# Mutating a nanobody against a helical protein surface

A helical surface that mixes methionine, leucine and alanine with amides and charged groups poses a chemical problem: a binder must cover the nonpolar patches without stranding polar neighbours away from water. Here that surface belonged to a hemerythrin domain-containing protein from Acidithiobacillus ferriphilus, and the binder was a nanobody. Every structure and change in binding below came from a computer model, and none was measured.

Target sequence: TRIRRYFHMAGPAHHADEENQLFPWLLARPDFPSMLRAVVRNLTDQHRQLEGAWRVLDADLLAVESGEQPEALHLEPFISMNRAHVALENGEIFPVAEKLLEEGVARRLGAAMAKRRAEES

Starting nanobody: QVQLVESGGGLVQPGGSLRLSCVDSRSTGGIDYMNWYRQAPGKERELVAALVPGFQTLYADSVKGRFTISRDNAKNTVYLQMRDLKPEDTAVYYCNLVNTRTQERTPWGQGTQVTVSS

Computed backbone of the complex, before any changes:
Amino acid sequence: TRIRRYFHMAGPAHHADEENQLFPWLLARPDFPSMLRAVVRNLTDQHRQLEGAWRVLDADLLAVESGEQPEALHLEPFISMNRAHVALENGEIFPVAEKLLEEGVARRLGAAMAKRRAEES
Amino acid sequence: QVQLVESGGGLVQPGGSLRLSCVDSRSTGGIDYMNWYRQAPGKERELVAALVPGFQTLYADSVKGRFTISRDNAKNTVYLQMRDLKPEDTAVYYCNLVNTRTQERTPWGQGTQVTVSS
């Protein structure tokens, strides 16, 4: 369904870009605020929980598409968790990452993360 | 828009305890994430603790094990219980809410001063 496509586009690839590119880069910097290191670790753990919630939701949606009637549709827990996750990223990490990137961080990091636009998601 | 009001600060000796309070008049039923920040003189405001709906509570490494954030929904109040206070904890402490649906953060209040001095 359109819901499954939406979360597929927004989920694991985005988490992988953050975990493989952005977060290691931030954590390696001596000028990254030490208070935010705990936030990065917490966000990484949240990625695993979101991926699990997505797998449950995806199974529910697939069952509905095939005509089954699951006892519960686990949409709301996933939406609520995803919204809280995004709010933490937008409020605490992305502004710092953008500032550090604007201060002349090598073009190489931007290229490795596939473009500036991907880092802003 | 209702501004949050922080209270409970004061002067304590090292090793002491304080409980900060923050009244949440918006009564959102826990769909907002709730934060405590602090700002020491000459430094930037920094995140101390967060209640993140659906996820494990977050603490800055410097306060983990000593501070506990909690919420009393009946009183619409968020608390920060601080134990084993140290001089480096001296700061003005602020609470803040972020609506997870709109991504909007509440305006900063005046904060509450915590001073840890021997």

Numbering runs sequentially along each chain rather than following an antibody scheme. Each round mutated the nanobody and compared the variant with the parent sequence, the best design up to that point.

## Round 1: Val52Ser/Gly54Trp

In the CDR2 loop, Val52 grazed target Gln46, Ala84 and Leu88, and Gly54 grazed target Gln49 and Met81. Here was the deal with Val52Ser/Gly54Trp: it was predicted to bind far worse. The model found no reliable placement for it. Losing a nonpolar side chain or adding a very bulky one could each have disturbed the loop.

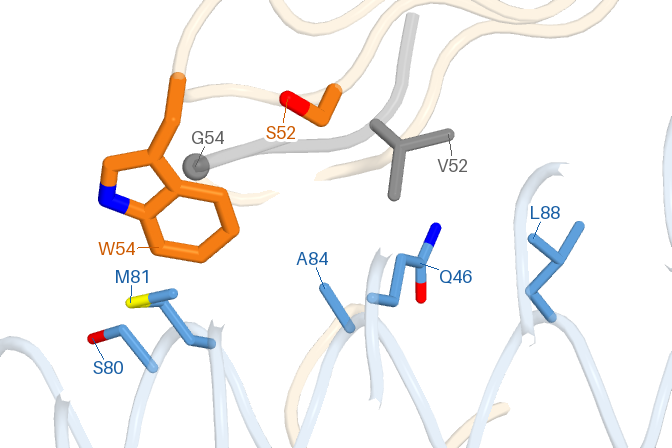
Val52Ser/Gly54Trp overlaid on the parent pose near target Gln46, Met81 and Leu88, with old side chains gray, new ones orange and target residues blue. Only one of the repeated predictions is pictured each time, with dashes for its possible hydrogen bonds; a bond that most other predictions lack is treated as absent in the text.

## Round 2: Val52Asn/Arg105Thr

Val52 sat lightly against the target, while Arg105 in CDR3 formed a salt bridge with target Glu92. Due to Val52Asn/Arg105Thr, the predicted interaction was severely undermined. No dependable pose emerged. Threonine cannot replace arginine's charge, and asparagine may have been too polar beside target Leu88.

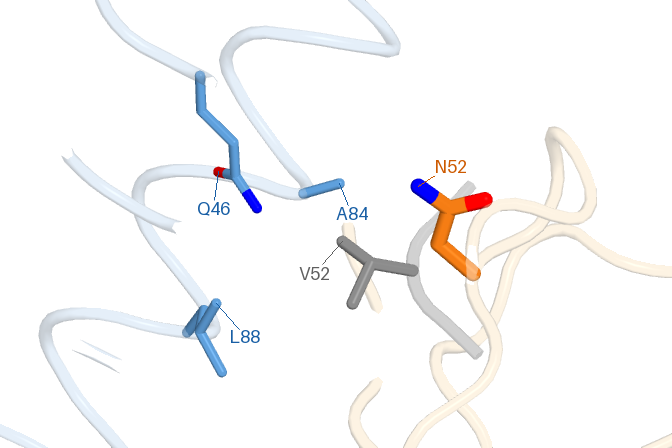
Val52Asn overlaid on the parent pose near target Gln46, Ala84 and Leu88.

## Round 3: Tyr33Met/Asn35Pro/Thr100Ala

In CDR1, Tyr33 rested on target Ala87 and Leu88, and Asn35 had no steady partner. Thr100 in CDR3 lay against target Arg83 and Ala84. The short version for this trio: likely no change in predicted binding, so the parent stayed.

Met33 covered the same residues as tyrosine, suggesting that the aromatic ring was dispensable. Pro35 made no lasting contact, Ala100 kept only target Arg83, and the nanobody's Gln56 lost its backbone hydrogen bond to target Asn42.

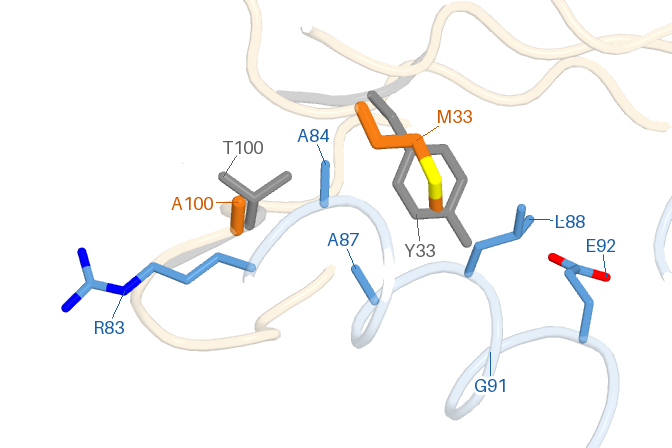
Tyr33Met and Thr100Ala beside target Arg83, Ala84, Ala87 and Leu88.

## Round 4: Pro53Leu/Phe55Leu

Pro53 touched target Ala84, and Phe55 nestled among target Gln46, Gln49, Leu50, Met81 and His85. Against the parent sequence, the predicted advantage went heavily to the parent. The variant's position was uncertain. Leucine is greasy but lacks phenylalanine's broad, flat face, and removing proline may also have loosened CDR2.

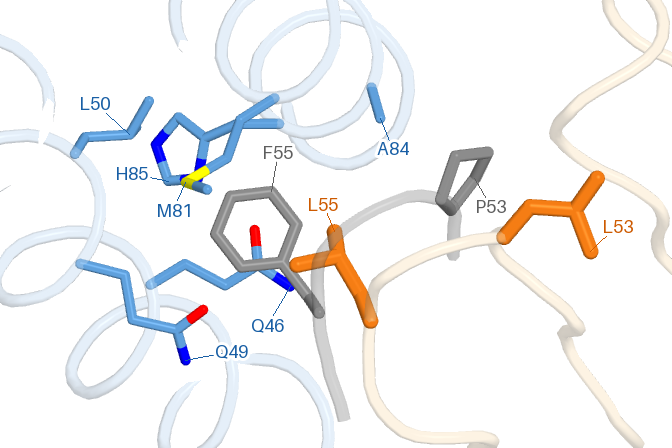
Pro53Leu/Phe55Leu with target Gln46, Gln49, Leu50, Met81, Ala84 and His85.

## Round 5: Phe55Thr/Gln103Ser/Arg105Thr

Phe55 filled its niche, Gln103 leaned on target Ala87 and hydrogen-bonded to its backbone, and Arg105 paired with target Glu92. This variant was predicted to bind far worse, and it could not be placed reliably. All three side chains became shorter, probably weakening the grip of CDR2 and CDR3 at once.

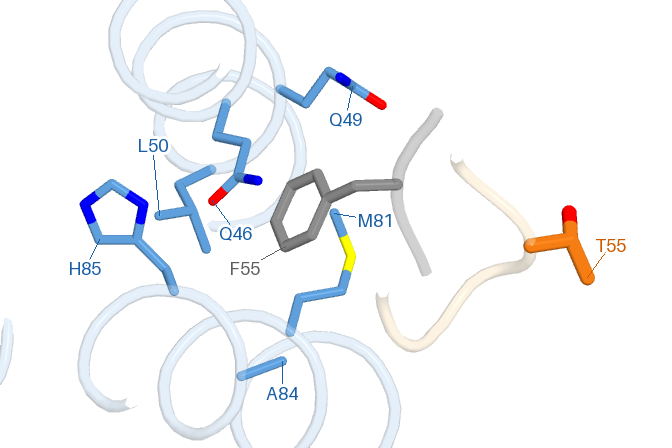
Phe55Thr overlaid on the parent pose among target Gln46, Leu50, Met81 and His85.

## Round 6: Val52Tyr/Phe55Thr/Arg105Asn

These mutations replaced Val52's light contact, Phe55's extensive one and Arg105's salt bridge. Due to the three together, the modelled interaction was badly undermined. The complex had no trustworthy geometry. A new ring at position 52 evidently did not offset the other changes, and may have added crowding.

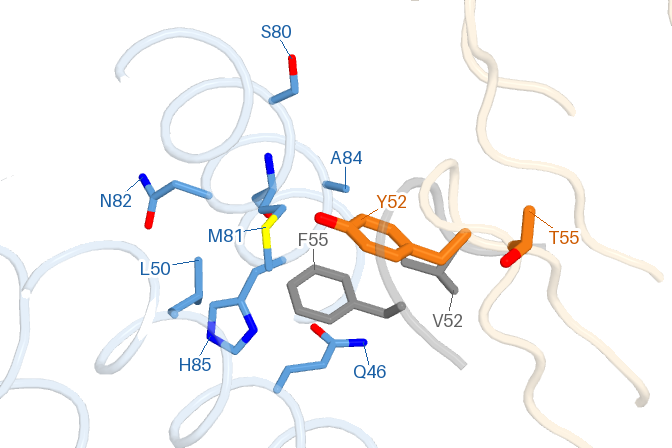
Val52Tyr and Phe55Thr overlaid on the parent pose near target Gln46, Met81, Ala84 and His85.

## Round 7: Tyr33Ile/Thr100Val

Tyr33 covered target Ala87 and Leu88, next to where Thr100 met target Arg83 and Ala84. The short version for Tyr33Ile/Thr100Val: likely better binding in the model. This became the parent sequence.

Both new residues kept their predecessors' partners. Nanobody Gln103 exchanged its hydrogen bond to the backbone of target Ala87 for one to target Asn90, while nanobody Tyr37 stopped pressing against target Glu92. Valine resembles threonine with a methyl in place of the hydroxyl, and isoleucine also lacks a hydroxyl, so the pair plausibly suited this alanine-rich patch better. Neither was tested alone.

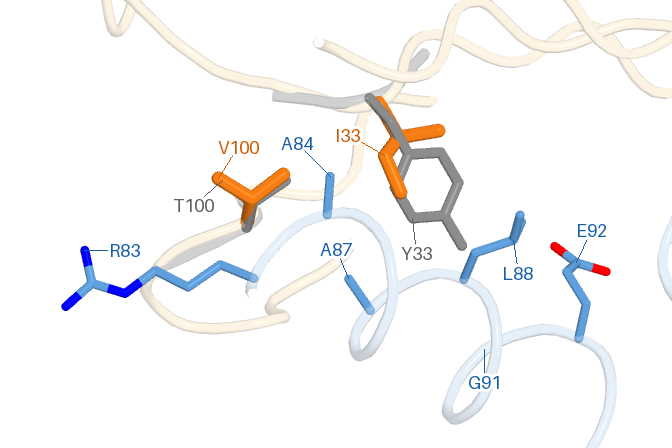
Tyr33Ile/Thr100Val against target Arg83, Ala84, Ala87 and Leu88.

## Round 8: Ile33Val/Phe55Asn

Ile33 lay on target Ala87 and Leu88, and Phe55 still occupied its niche. Between Ile33Val/Phe55Asn and the parent sequence, the prediction favored the parent by a wide margin. No convincing arrangement was found. Swapping a ring for a small polar amide seemed the likelier cause, although trimming isoleucine could have contributed.

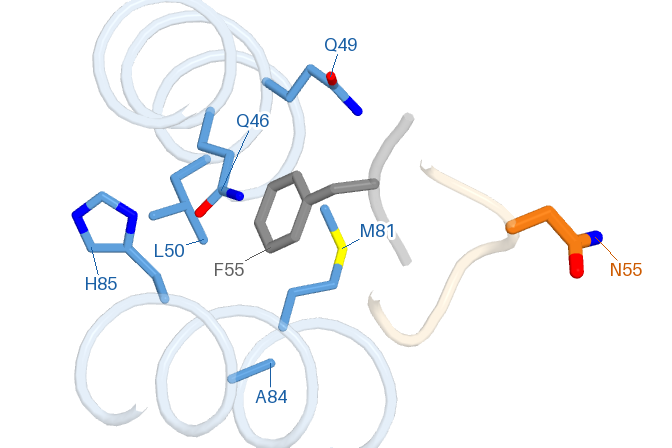
Phe55Asn overlaid on the parent pose among target Gln46, Leu50, Met81 and His85.

## Round 9: Gly54Asp/Val100Tyr

In this parent, Gly54 made a backbone hydrogen bond to target Gln49, and Val100 touched target Arg83 and Ala84. Here was the deal with Gly54Asp/Val100Tyr: its predicted binding was much worse.

Asp54 lost the hydrogen bond and lay against target Met81. Tyr100 extended its reach to target Ser80, and nanobody Glu44 gained a salt bridge with target Lys99. Added contacts therefore did not ensure improvement. A carboxylate beside methionine may have been costly to strip of water, or tyrosine may have been too large.

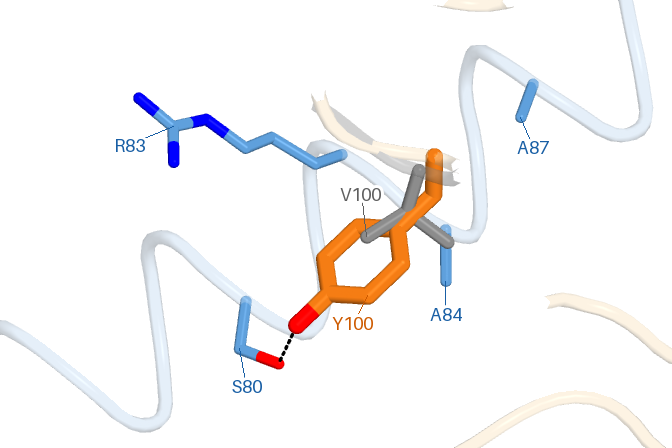
Val100Tyr beside target Ser80, Arg83, Ala84 and Ala87.

## Round 10: Asp32Asn/Leu58Ile

Asp32 in CDR1 had no steady target contact, and Leu58 in CDR2 rested on target Val39 and Asn42. Due to Asp32Asn/Leu58Ile, the predicted interaction was reinforced, and both mutations were carried forward.

Ile58 kept those partners and also reached target Ala38 and Leu88. Branching closer to the backbone may have fitted the space between these helices better. Asn32 still had no regular partner, but an indirect benefit from removing its charge could not be excluded.

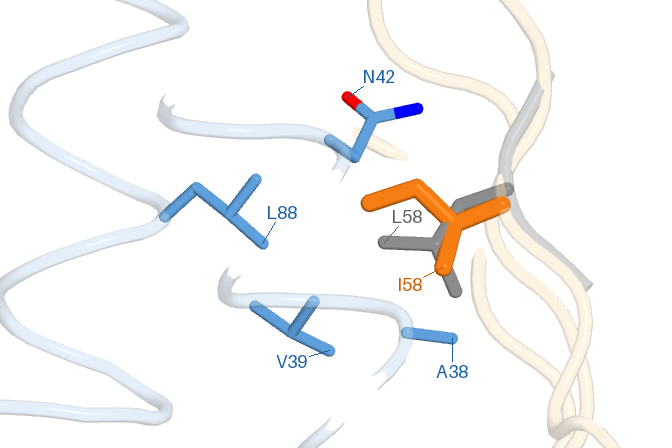
Leu58Ile among target Ala38, Val39, Asn42 and Leu88.

## Round 11: Gly54Pro/Phe55Leu/Ile58Val

Gly54 hydrogen-bonded to target Gln49, Phe55 sat in its niche, and Ile58 spanned target Ala38, Val39, Asn42 and Leu88. The short version: likely far worse binding, with no credible modelled pose. Proline restricts the backbone and lacks an amide hydrogen, while the other two mutations removed nonpolar bulk. Any of these could have mattered.

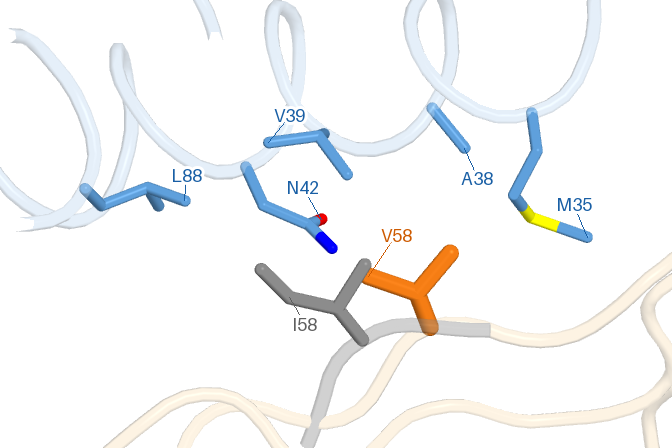
Ile58Val near target Ala38, Val39, Asn42 and Leu88.

## Round 12: Ile31Phe/Ile33Asp/Phe55Leu

Ile31 in CDR1 brushed target Ser80, Ile33 covered target Ala87 and Leu88, and Phe55 lay against target Leu50, Met81 and their neighbours. Compared with this variant, the parent sequence held a large predicted advantage. The variant's docking was unresolved. Aspartate put a charge where nonpolar contact had been, probably compounding the loss of the ring at position 55.

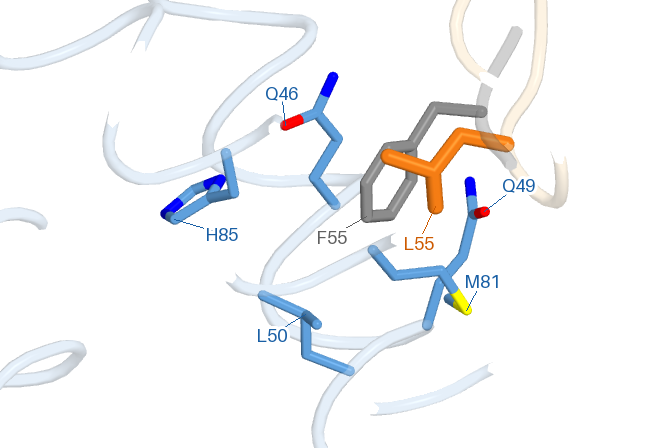
Phe55Leu among target Gln46, Gln49, Leu50, Met81 and His85.

## Round 13: Asn35Thr/Gly54Phe/Thr57Pro

Nanobody Asn35 had no steady partner, Gly54 bonded through its backbone to target Gln49, and Thr57 skimmed target Asn42. This variant was predicted to bind the target better, and it became the parent sequence.

Phe54 gave up the hydrogen bond but lay against target Ser80 and Met81. Thr35 remained without a partner, and Pro57 only skimmed target Asn42. Nanobody Leu47, Val52 and Val100 gained packing against target Val39, Leu88 and Ala87, respectively, while Pro53 left target Ala84.

A ring against methionine is favorable chemistry, and proline may have stiffened the loop, but the credit could not be divided. Tryptophan at position 54 had fared differently in round 1, perhaps because of its size or the accompanying Val52Ser.

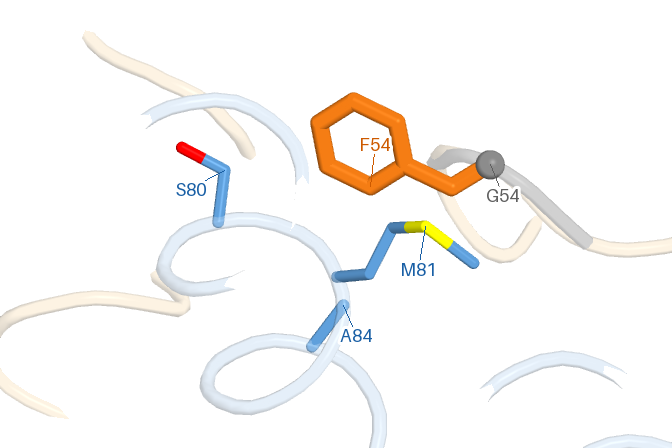
Gly54Phe beside target Ser80, Met81 and Ala84.

## Round 14: Phe55Leu/Tyr59His/Gln103Arg

Phe55 contacted target Gln46, Gln49, Leu50 and Met81, and Tyr59 grazed target Ala38. Gln103 touched target Ala87 and hydrogen-bonded to target Asn90. Due to these mutations, the computed interaction was greatly undermined. No well-defined pose remained. The neighbouring Phe54 apparently could not compensate for losing Phe55 alongside the other changes.

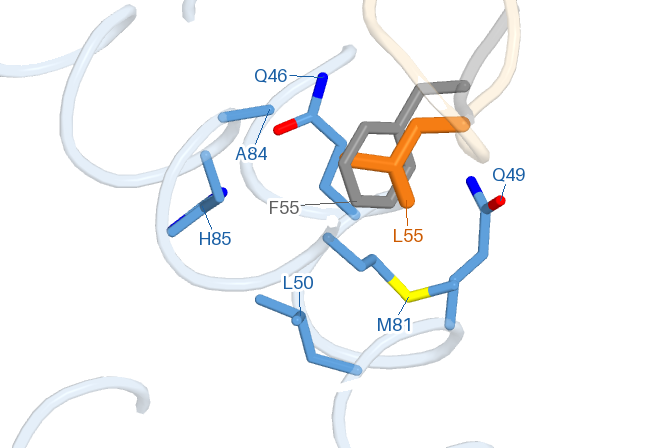
Phe55Leu with target Gln46, Gln49, Leu50 and Met81.

## Round 15: Ile58Lys/Arg101Gln

Ile58 sat in its largely nonpolar recess, while Arg101 in CDR3 just reached target Arg83. The short version for Ile58Lys/Arg101Gln: likely far worse binding. The model could not settle on a placement. Any relief from removing a like charge near target Arg83 was probably outweighed by putting lysine beside target Val39 and Leu88.

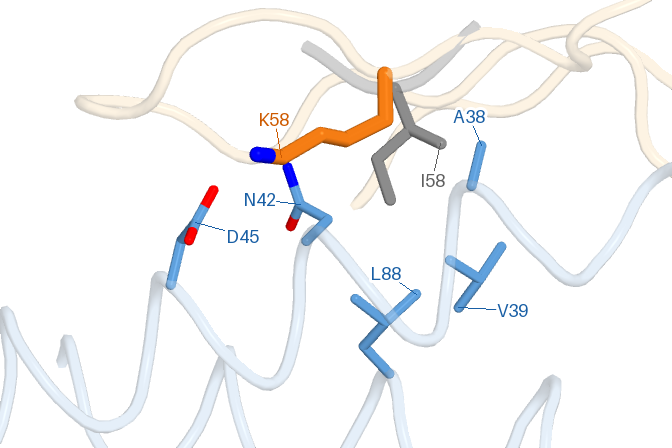
Ile58Lys overlaid on the parent pose near target Ala38, Val39, Asn42 and Leu88.

## Round 16: Val52Leu/Ile58Tyr

Val52 and Ile58 both touched target Leu88, with Ile58 also meeting target Ala38, Val39 and Asn42. For Val52Leu/Ile58Tyr versus the parent sequence, predicted binding strongly favored the parent.

Both positions lost target Leu88. Leu52 merely brushed target Asn42 and Gln46, and Tyr58 kept the remaining partners. Nanobody Glu44 lost its salt bridge to target Lys99, Leu47 its contact with target Val39, and Gln56 its backbone hydrogen bond to target Asn42. The larger side chains may have nudged the surfaces apart.

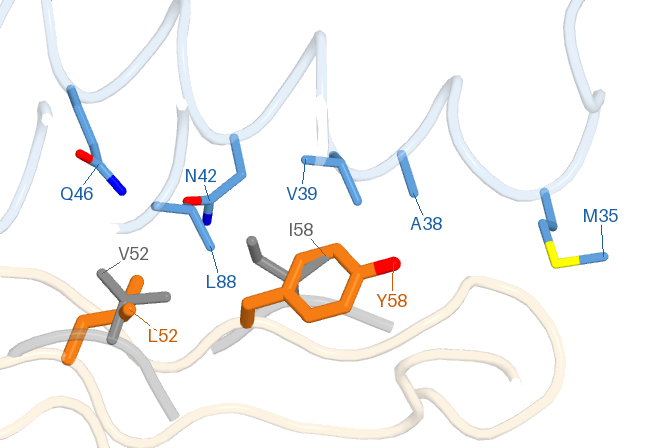
Val52Leu/Ile58Tyr near target Val39, Asn42, Gln46 and Leu88.

## Round 17: Phe55Ser/Ile58Leu/Tyr59Phe

Phe55 and Ile58 filled their respective hollows, and Tyr59 grazed target Ala38. Here was the deal with this variant: it was predicted to bind far worse.

Ser55 hydrogen-bonded to target Asn42 but lost the ring's contacts. Leu58 traded target Ala38 and Leu88 for target Met35, and Phe59 brushed target Met35 and Ala38. Several framework contacts also rearranged. The nanobody seemed to have shifted, with the new hydrogen bond a poor substitute for aromatic packing.

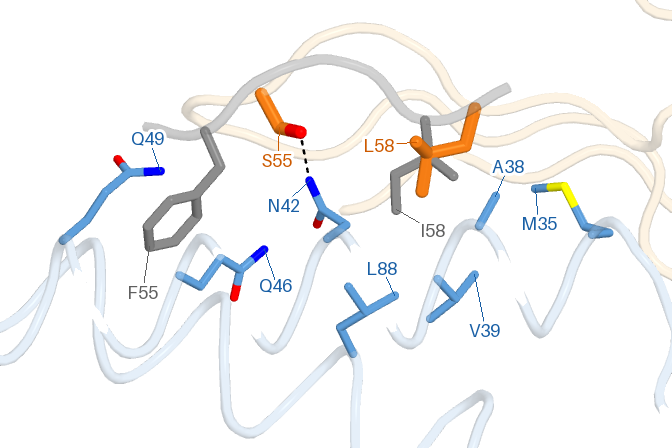
Phe55Ser and Ile58Leu near target Met35, Val39, Asn42, Gln46 and Leu88.

## The resulting design

The best design came from round 13 and carried Asp32Asn/Tyr33Ile/Asn35Thr/Gly54Phe/Thr57Pro/Leu58Ile/Thr100Val. It was predicted to bind far better than the starting nanobody, with a confidently modelled interface.

Final nanobody: QVQLVESGGGLVQPGGSLRLSCVDSRSTGGINIMTWYRQAPGKERELVAALVPFFQPIYADSVKGRFTISRDNAKNTVYLQMRDLKPEDTAVYYCNLVNVRTQERTPWGQGTQVTVSS

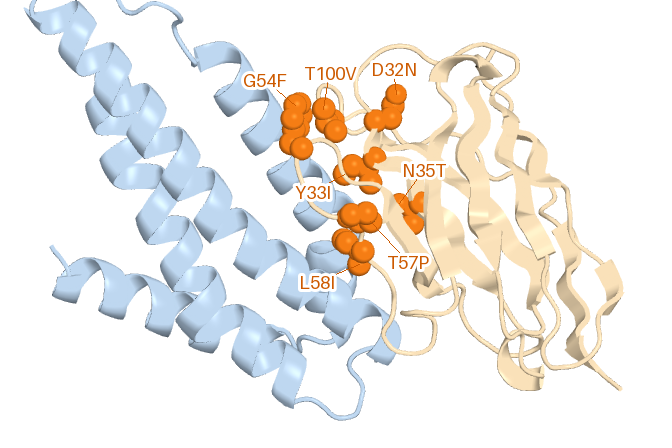
The final complex, with the target pale blue, the nanobody pale orange and side chains that differ from the start as orange spheres.

## What this target wants from a binder

The predictions favored an aromatic pair in CDR2: Phe55 against target Gln46, Gln49, Leu50 and Met81, and Phe54 against target Ser80 and Met81. Every variant lacking Phe55 fared far worse, although each carried other mutations too.

Around target Leu88 and the neighbouring alanines, they favored compact, branched, nonpolar side chains: Ile33, Val52, Ile58 and Val100. The best design surrounded this core with polar contacts. Nanobody Arg105 and Tyr37 engaged target Glu92, Asp61 paired with target Arg41, Glu44 with target Lys99, Gln103 with target Asn90, and the backbone of Gln56 with target Asn42. Framework residues Glu46 and Ala60 rested on target Met35, and Leu47 on target Val39 and Glu92.

The predictions argued against shrinking Phe55, replacing Val52, removing Arg105, placing charges at nanobody positions 33, 54 or 58, and putting tyrosine at 58 or 100. Because mutations always came in combination, these remain inferences about individual positions.